Scientist: The binder covers a patch of helices, loops and short strand segments on the small ribosomal subunit biogenesis GTPase RsgA from Fusobacteriaceae, where aromatic side chains lie among charged ones.

The target sequence is: MNNYRVISVGKNIYKISNGTEEINAVITGKMAYEKVFPVVGDYVVVSEEKQIIDILPRKTKLSRKAAGKDMREQVIVSNIDYIFIVTSLNKDFNIKRLERYLTLVYDSGAAPAFILTKADLEDNISEKVSELESIAFGVPIHVVSSYEEKGIDEVKSYLKDNITIALIGSSGVGKSTLINKLIGEDIIKTLSIRESDAKGRHTTTSREIFKVGNGFIIDTPGMRELQIWNGDTDTAFKDVEELALQCRFSDCTHTSEPGCAVIKAVESGEISQERLDNYFKLKKEIVNTQNKLLHGHKFMEKEKVKNMMGSLSARKKLSNK

The starting design, a 63-residue minibinder, is: MITFLEFLRRLARKGLIKKKWPGLTPEQQHKKQDFLREFYKEGREPTAEEVREYLAWLRRRRR

Here is the predicted structure of the unmutated complex.
């Protein structure tokens, strides 16, 4: 089969692999004109000139919906078979957040599975498993202790038959440790050393799909964006976003604009400057993730920042109906 | 339009699916999810007989 898979997306260039060789490719002018852009995970058809000419149908896809109606769906990553929802058993366990992650996974078409980490730090495992089972109809639940390496083999058993997995979960739940154990540090180091071979030092495309045994693991900035945005809205910046709907100008950046409700809330003490600073930090991380996903849109990077701010406007439009 | 998760909740409330399906491998549970998703796409619920027949098919082991 002459099908290649997109393993990373850079600025106007795609690293693709057929399992034997890796090449850098661009899309056709027709694809760019029709705004048909590959994402990590896509299987693509490549011409003899090493140009991407088509994207094969996606079996699954993770998307972020743009502000307003569904006409601006942005596919972030595709063709993941299983998405593991990772949470710690100690202080990160939050049923509402886990439900939101579950909804995200189901909407992609992928199969969910839960990984409960830090089992050695928690005495009421069976109660938390029971809570999770109340929202997770027939979803596998794997209890894993990274310190004792218990449960790792169950997760490794998914990496067969070209199955692609990915992991989502809050920071600090042990996700990075688990990914490293699944991938192996030597594999990651080997890939990092070879990043410079094709394009010189500091290539703008980094590998986001890792072959592990007979399967694949995807770890992309786009997935980190999705987990942040779909994470715990009780701890997200809902208060800041609701205030932003009250700003005088719909494109307010909350920095110095007259009539900014967010600035006024900081001045009055309703929210702290530290909280606002953390909000901007999160928005910057989201923008950087979006820019990586939209490298085929050469001048749209600033427009995507504006569209992020437009998400606040879209919430205003939805709530006004 | 309801989400697939809400569709599954409705089936569970009607006793058509259970919170736990012991004896199924992850691959079999994935196939069960796909089976239910086809009904979701069609906008109808499976009958109890359809669920029973599919589970029997999933659990059949070639000797």
């Amino acid at each position: 089969m002459n099908n290649y898979r997109v393993i990373s997306v850079g600025k106007n260039i795609y690293k693709i692999s057929n399992g034997t060789e890796e090449i850098n490719a661009v899309i056709t002018g027709k694809m760019a004109y029709e705004k048909v852009f590959p994402v990590v995970g896509d299987y693509v058809v490549v011409s003899e000139e090493k140009q991407i000419i088509d994207i094969l149908p996606r079996k699954t896809k993770l998307s972020r919906k743009a502000a307003g109606k569904d006409m601006r769906e942005q596919v972030i990553v595709s063709n993941i078979d299983y998405i593991f929802i990772v949470t710690s058993l100690n202080k990160d366990f939050n049923i509402k957040r886990l439900e939101r992650y579950l909804t995200l996974v189901y909407d992609s078409g992928a199969a969910p599975a839960f990984i409960l980490t830090k089992a050695d730090l928690e005495d009421n495992i069976s109660e938390k498993v029971s809570e999770l089972e109340s929202i997770a109809f027939g979803v596998p639940i794997h209890v894993v202790s990274s310190y004792e390496e218990k449960g790792i083999d169950e997760v490794k058993s998914y990496l067969k038959d070209n199955i692609t997995i990915a992991l989502i979960g809050s920071s600090g739940v042990g996700k990075s440790t688990l990914i490293n154990k699944l991938i192996g540090e030597d594999i990651i180091k080997t890939l990092s050393i070879r990043e410079s071979d094709a394009k010189g030092r500091h290539t703008t495309t980094s590998r986001e799909i890792f072959k592990v045994g007979n399967g694949f693991i995807i770890d992309t900035p786009g997935m980190r964006e999705l987990q942040i945005w779909n994470g715990d809205t009780d701890t997200a910046f809902k208060d800041v976003e609701e205030l932003a709907l009250q700003c005088r100008f719909s494109d307010c950046t909350h920095t110095s604009e007259p009539g900014c409700a967010v600035i006024k809330a900081v001045e009055s003490g309703e929210i702290s400057q530290e909280r606002l600073d953390n909000y901007f930090k999160l928005k910057k991380e989201i923008v950087n993730t979006q820019n990586k996903l939209l490298h085929g849109h050469k001048f749209m990077e600033k427009e995507k920042v504006k569209n992020m701010m437009g998400s606040l406007s879209a919430r205003k439009k939805l709530s006004n109906k | 339009m309801i989400t697939f998760l809400e569709f599954l909740r409705r089936l569970a409330r009607k006793g058509l699916i259970k919170k736990k399906w012991p004896g199924l491998t992850p691959e079999q549970q994935h196939k069960k999810q796909d089976f239910l998703r086809e009904f979701y796409k069609e906008g109808r619920e499976p009958t109890a007989e359809e669920v029973r027949e599919y589970l029997a098919w999933l659990r059949r082991r070639r000797r």

How do they meet?

Colleague: The binder's first helix lays F4, L5 and L8 against target Y106, and R9 and A12 against target F137. The following loop pairs with the backbone of target G138, and the second helix reaches target Y82, A111 and K160. All structures and outcomes here are computed, so each verdict reflects a predicted interface and no laboratory measurement. Each candidate is made from the incumbent, the best design so far, and compared with it.

Scientist: The first mutation is L8Q, in helix 1, where the leucine rests against target Y106. What happens?

Colleague: The prediction is essentially unchanged, and the starting design remains the incumbent. The glutamine hydrogen-bonds to target Y106, which may make up for the lost hydrophobic contact.

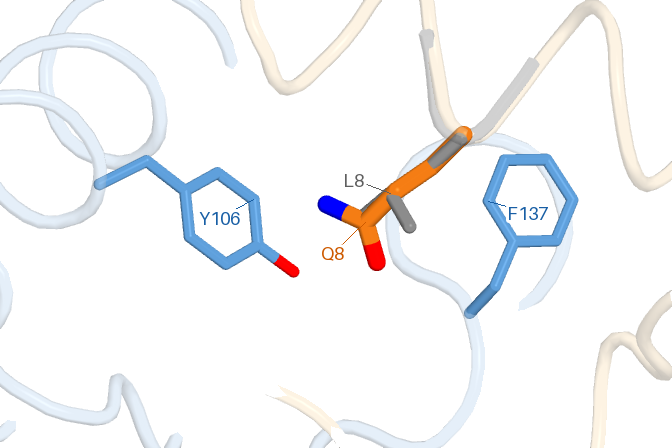
L8Q is shown beside target Y106 and F137, with the old side chain gray, the new one orange and target residues blue. Each close-up shows one of several predicted models, with close polar atoms joined by dashes; the text follows the consensus of the predictions, so the two can differ.

Scientist: What about T3M together with L5W? Binder T3, in the opening loop, grazes target T103, while binder L5 sits against target L102 and Y106.

Colleague: That candidate is far less likely to bind, by the model, and is dropped. The binder cannot be placed reliably, so there are no new contacts to read. Tryptophan may be too bulky here, but this pair alone cannot show which mutation is responsible.

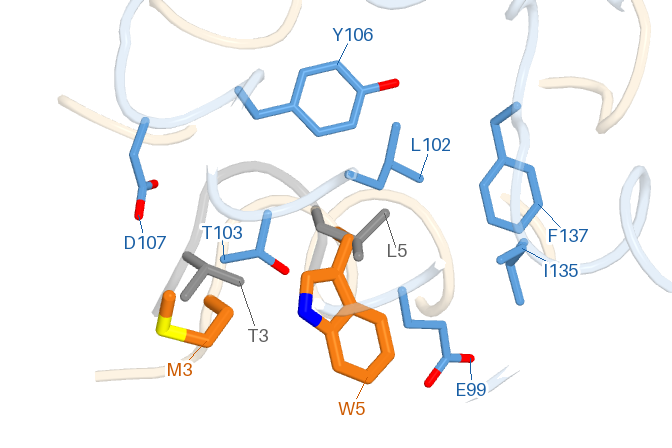
L5W and T3M are shown with target residues including L102, T103, Y106 and D107.

Scientist: Suppose that same leucine, against target L102 and Y106, becomes phenylalanine: L5F.

Colleague: It comes out level with the incumbent, so leucine stays. The ring keeps both contacts and also reaches target E99, T103 and F137. The site apparently accommodates a somewhat larger hydrophobic group, though touching more residues brings no predicted advantage.

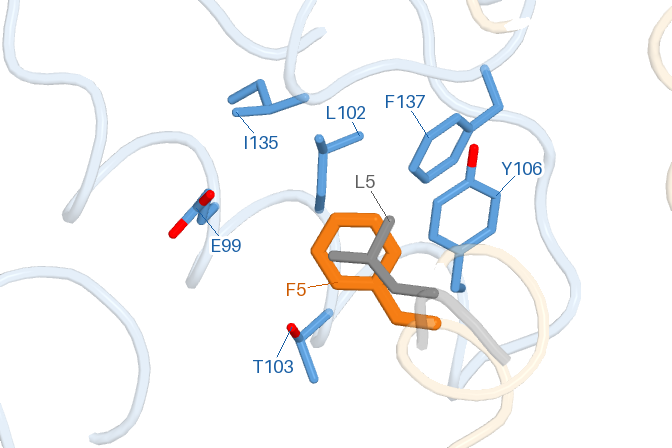
L5F is shown among target E99, L102, T103, Y106, I135 and F137.

Scientist: Next door in helix 1, binder F4 also leans on target Y106. How does F4M fare?

Colleague: The model sees little difference, and the mutation is not kept. Methionine still lies against target Y106, while binder R37 gains contact with target G109, including a hydrogen bond to its backbone. A flexible hydrophobic chain seems able to stand in for the ring.

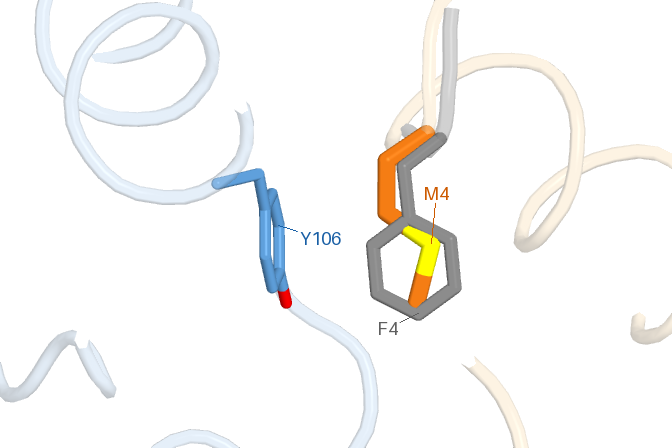
F4M is shown next to target Y106.

Scientist: Now L5E with H30R. The leucine touches target L102 and Y106, and the histidine, in helix 2, touches target Y82 and A111.

Colleague: The pair is expected to reduce affinity sharply, and the incumbent stands. No dependable bound arrangement emerges. Putting a charge into the leucine's hydrophobic surroundings is a plausible cause, but the arginine could also contribute.

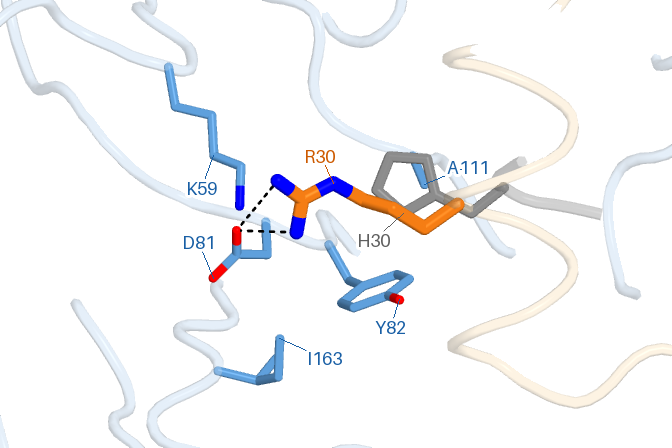
H30R is shown with target K59, D81, Y82, A111 and I163.

Scientist: Binder Q33, in helix 2, contacts target Y106 and A111 and hydrogen-bonds to the backbone of target A110. What does Q33R do?

Colleague: Predicted binding stays about where it is, so glutamine remains. Arginine lies against target Y106 and P112 and bonds to the backbone of target G138 instead. Binder W21 gains contact with target F137 and G138, while binder L5 loses target L102. The gains and losses may simply cancel.

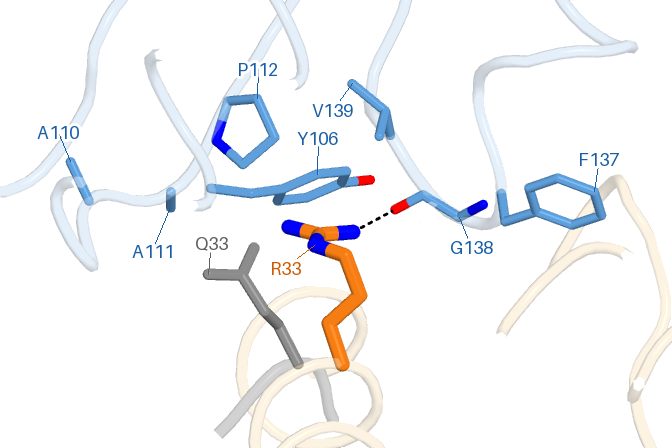
Q33R is shown with target residues including Y106, A110, A111, P112 and G138.

Scientist: One turn along that helix, binder R37 hydrogen-bonds to the backbone of target Y106. And R37Y?

Colleague: It comes out ahead in the prediction and becomes the incumbent. Yet the tyrosine loses that hydrogen bond and only brushes target Y106 in this structure, so the contacts do not explain the gain.

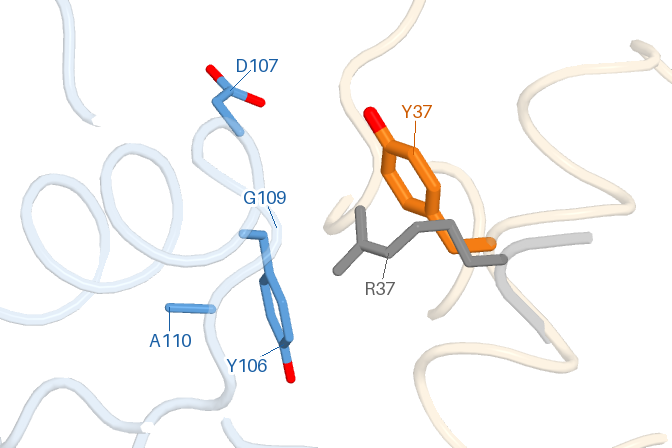
R37Y is shown near target Y106, D107, G109 and A110.

Scientist: With Y37 in the binder, what about L5W alone, replacing the leucine that meets target L102 and Y106?

Colleague: The candidate falls far behind in the prediction and is discarded. The model finds no convincing placement for it. Tryptophan is therefore enough to cause the setback without T3M. Since phenylalanine is tolerated, the larger double ring probably exceeds the available room.

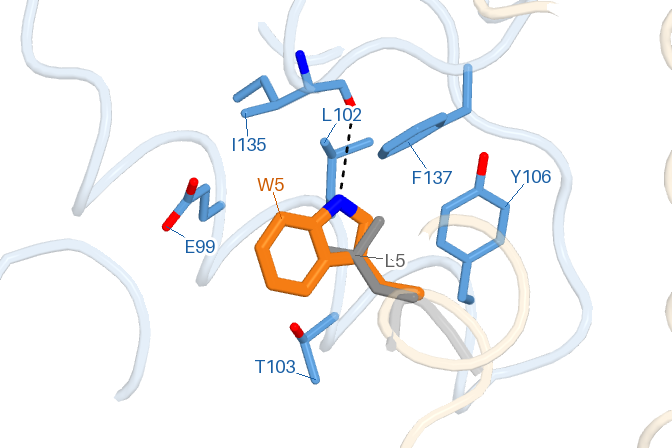
L5W is shown among target E99, L102, T103, Y106, I135 and F137.

Scientist: Take two loop mutations together, T3H and W21E. In the incumbent, binder T3 rests on target T103, and binder W21 just skims target G138.

Colleague: Together they are expected to enhance affinity, and both are carried forward. Histidine keeps the contact with target T103 and adds target D107, with a hydrogen bond. The glutamate has no lasting contact with the target. Elsewhere, the backbone of binder F4 bonds to target D107, binder K19 bonds to the backbone of target S134, and binder P26 meets target P140. Binder K20 stops packing against target E133, and binder Q29 loses a bond to the backbone of target G138. Anchoring at D107 is an appealing explanation, but neither mutation can take sole credit from this candidate.

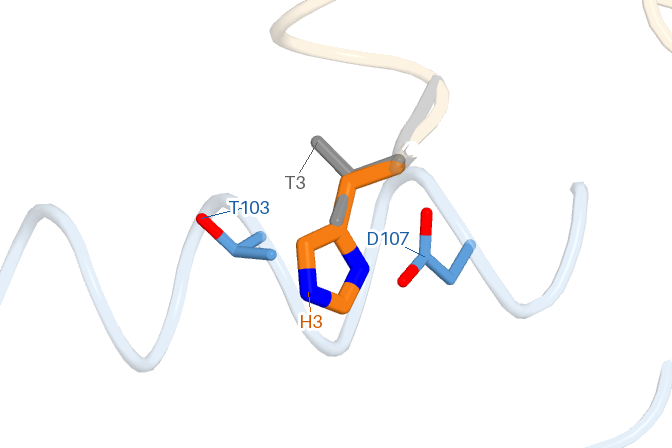
T3H is shown with target T103 and D107, the old binder overlaid on the new pose.

Scientist: Binder R61, in helix 3, makes no consistent contact with the target. What comes of reversing its charge with R61E?

Colleague: By the model, this candidate is more likely to bind, and it takes over as incumbent. The glutamate does not settle against the target either, so contacts offer no explanation. It might ease repulsion within the binder's arginine-rich tail, but that is conjecture.

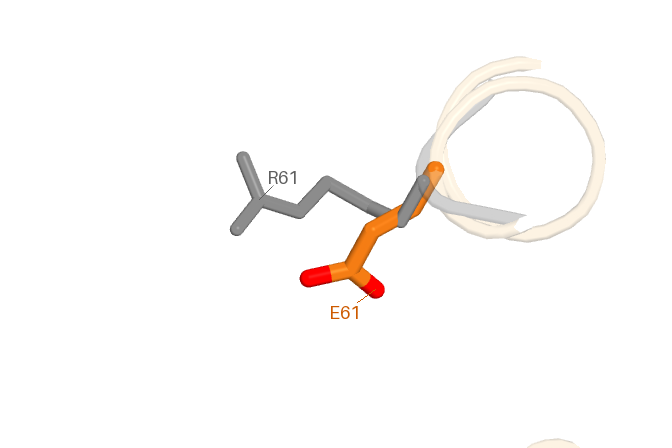
R61E is shown with no target residue near enough to be drawn.

Scientist: Back in helix 2, binder D34 lightly touches target G109. How does D34N compare?

Colleague: A large drop in affinity is predicted, so aspartate stays. Asparagine holds no stable target contact. The backbone bond from binder F4 to target D107 disappears, as do the contacts of binder H30 with target D81 and binder Q33 with target A111. The negative charge may help position the binder indirectly, though the residue's own contacts do not show how.

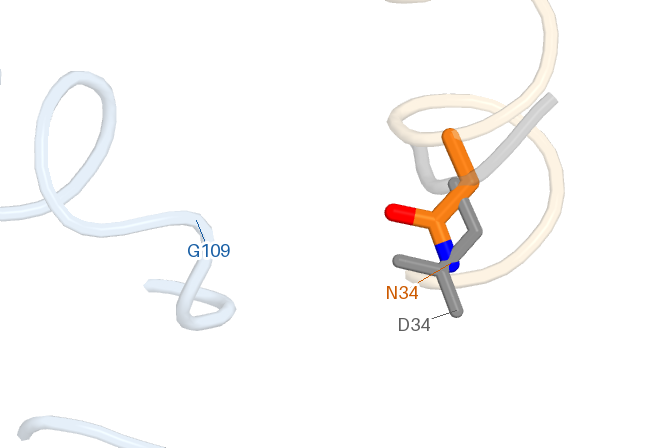
D34N is shown beside target G109.

Scientist: In the incumbent, binder L5 nestles against target L102, Y106 and F137. What about L5H?

Colleague: The model makes it much less likely to bind, and leucine is retained. The binder's position on the target becomes uncertain. Histidine is smaller than the tolerated phenylalanine, so polarity is a likelier problem than bulk. Taken together, the variants suggest a hydrophobic site of limited size.

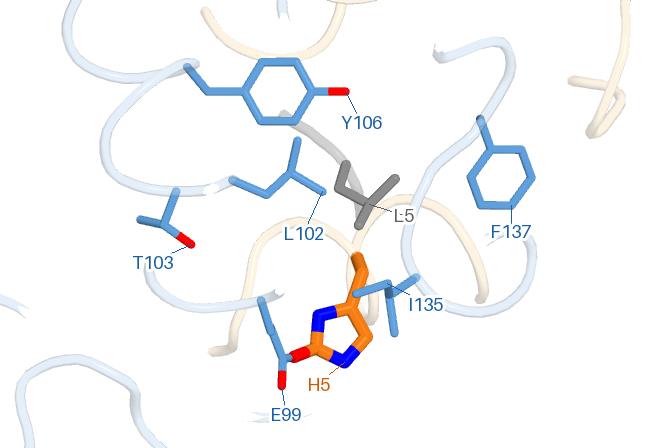
L5H is shown among target E99, L102, T103, Y106, I135 and F137.

Scientist: Binder H3, in the opening loop, touches target T103 and D107 and hydrogen-bonds to the latter. What follows from H3Q?

Colleague: It lands far behind the incumbent in the prediction and is set aside. Glutamine keeps only the contact with target T103. Also lost are the backbone bond from binder F4 to target D107, the salt bridge from binder E27 to target K160, and the hydrogen bond from binder H30 to target Y82. This isolates histidine's value in the incumbent. It probably secures the loop at D107, which neither threonine nor glutamine engages.

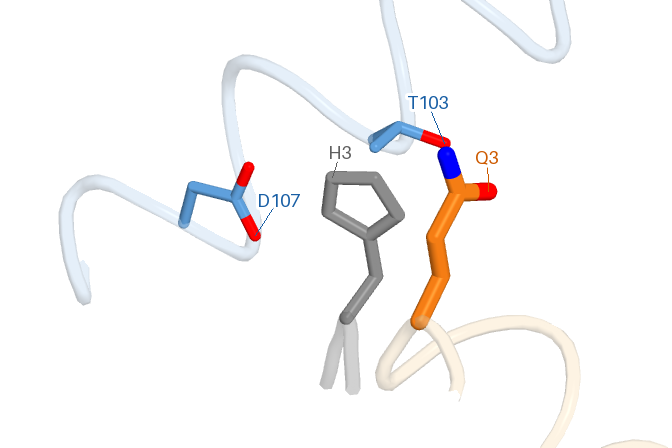
H3Q is shown with target T103 and D107.

Scientist: Binder Y37, in helix 2, now hydrogen-bonds to the backbone of target D107 and rests on target G109. What if Y37F removes its hydroxyl?

Colleague: The two are about even in the prediction, and tyrosine stays. Phenylalanine lies against target D107 and G109 without the hydrogen bond. Binder E27 loses its salt bridge to target K160, and binder Q33 its contact with target A111. The ring seems to matter more than the hydroxyl, and that salt bridge looks dispensable here.

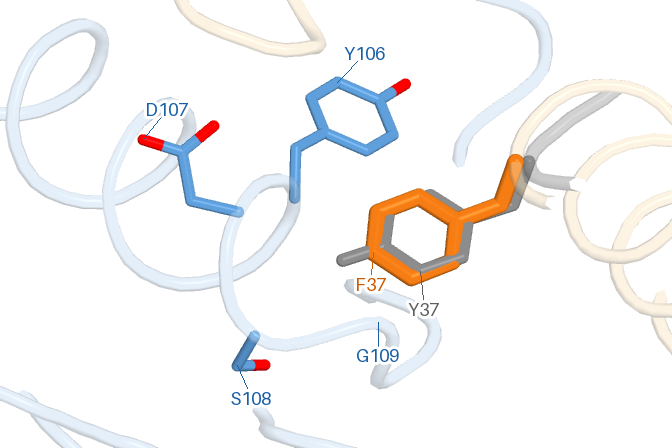
Y37F is shown near target Y106, D107, S108 and G109.

Scientist: Which design is best overall, then?

Colleague: The one carrying T3H, W21E, R37Y and R61E. It comes out far ahead of the start in the prediction, and its interface is modelled with confidence.

Its sequence is: MIHFLEFLRRLARKGLIKKKEPGLTPEQQHKKQDFLYEFYKEGREPTAEEVREYLAWLRRERR

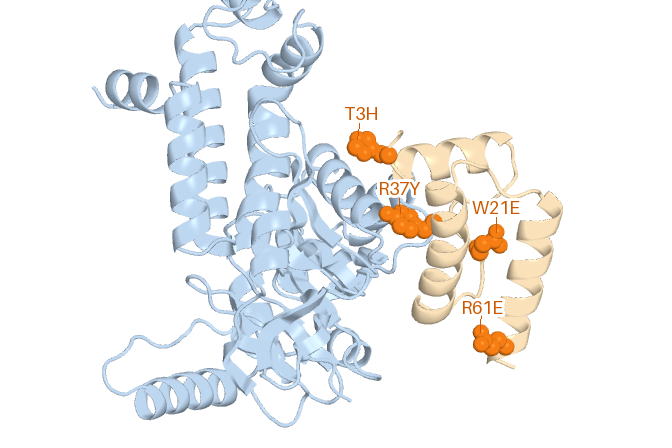
The whole final complex is shown with the target pale blue, the binder pale orange and the side chains that differ from the start as orange spheres.

Scientist: So what does this target want from a binder?

Colleague: The predictions favor a largely hydrophobic first helix over target L102, Y106 and F137. Binder position 5 is the demanding one, taking leucine or phenylalanine, whereas position 4 also accepts methionine and position 8 glutamine. They favor histidine at binder position 3 to engage target D107, and an aromatic ring at 37 beside target D107 and G109.

Around that core, binder K19 bonds to the target backbone, binder H30 and Q33 cover target Y82 and A111, and binder R9 and K20 form salt bridges with target E99 and E133, though most of these positions are not probed individually. Aspartate at binder position 34 and glutamate at 61 are favored despite little or no contact, while the separate worth of glutamate at 21 is unknown. By the model, the things to avoid in the binder are glutamine at 3, asparagine at 34, and tryptophan, histidine or probably a charged side chain at 5.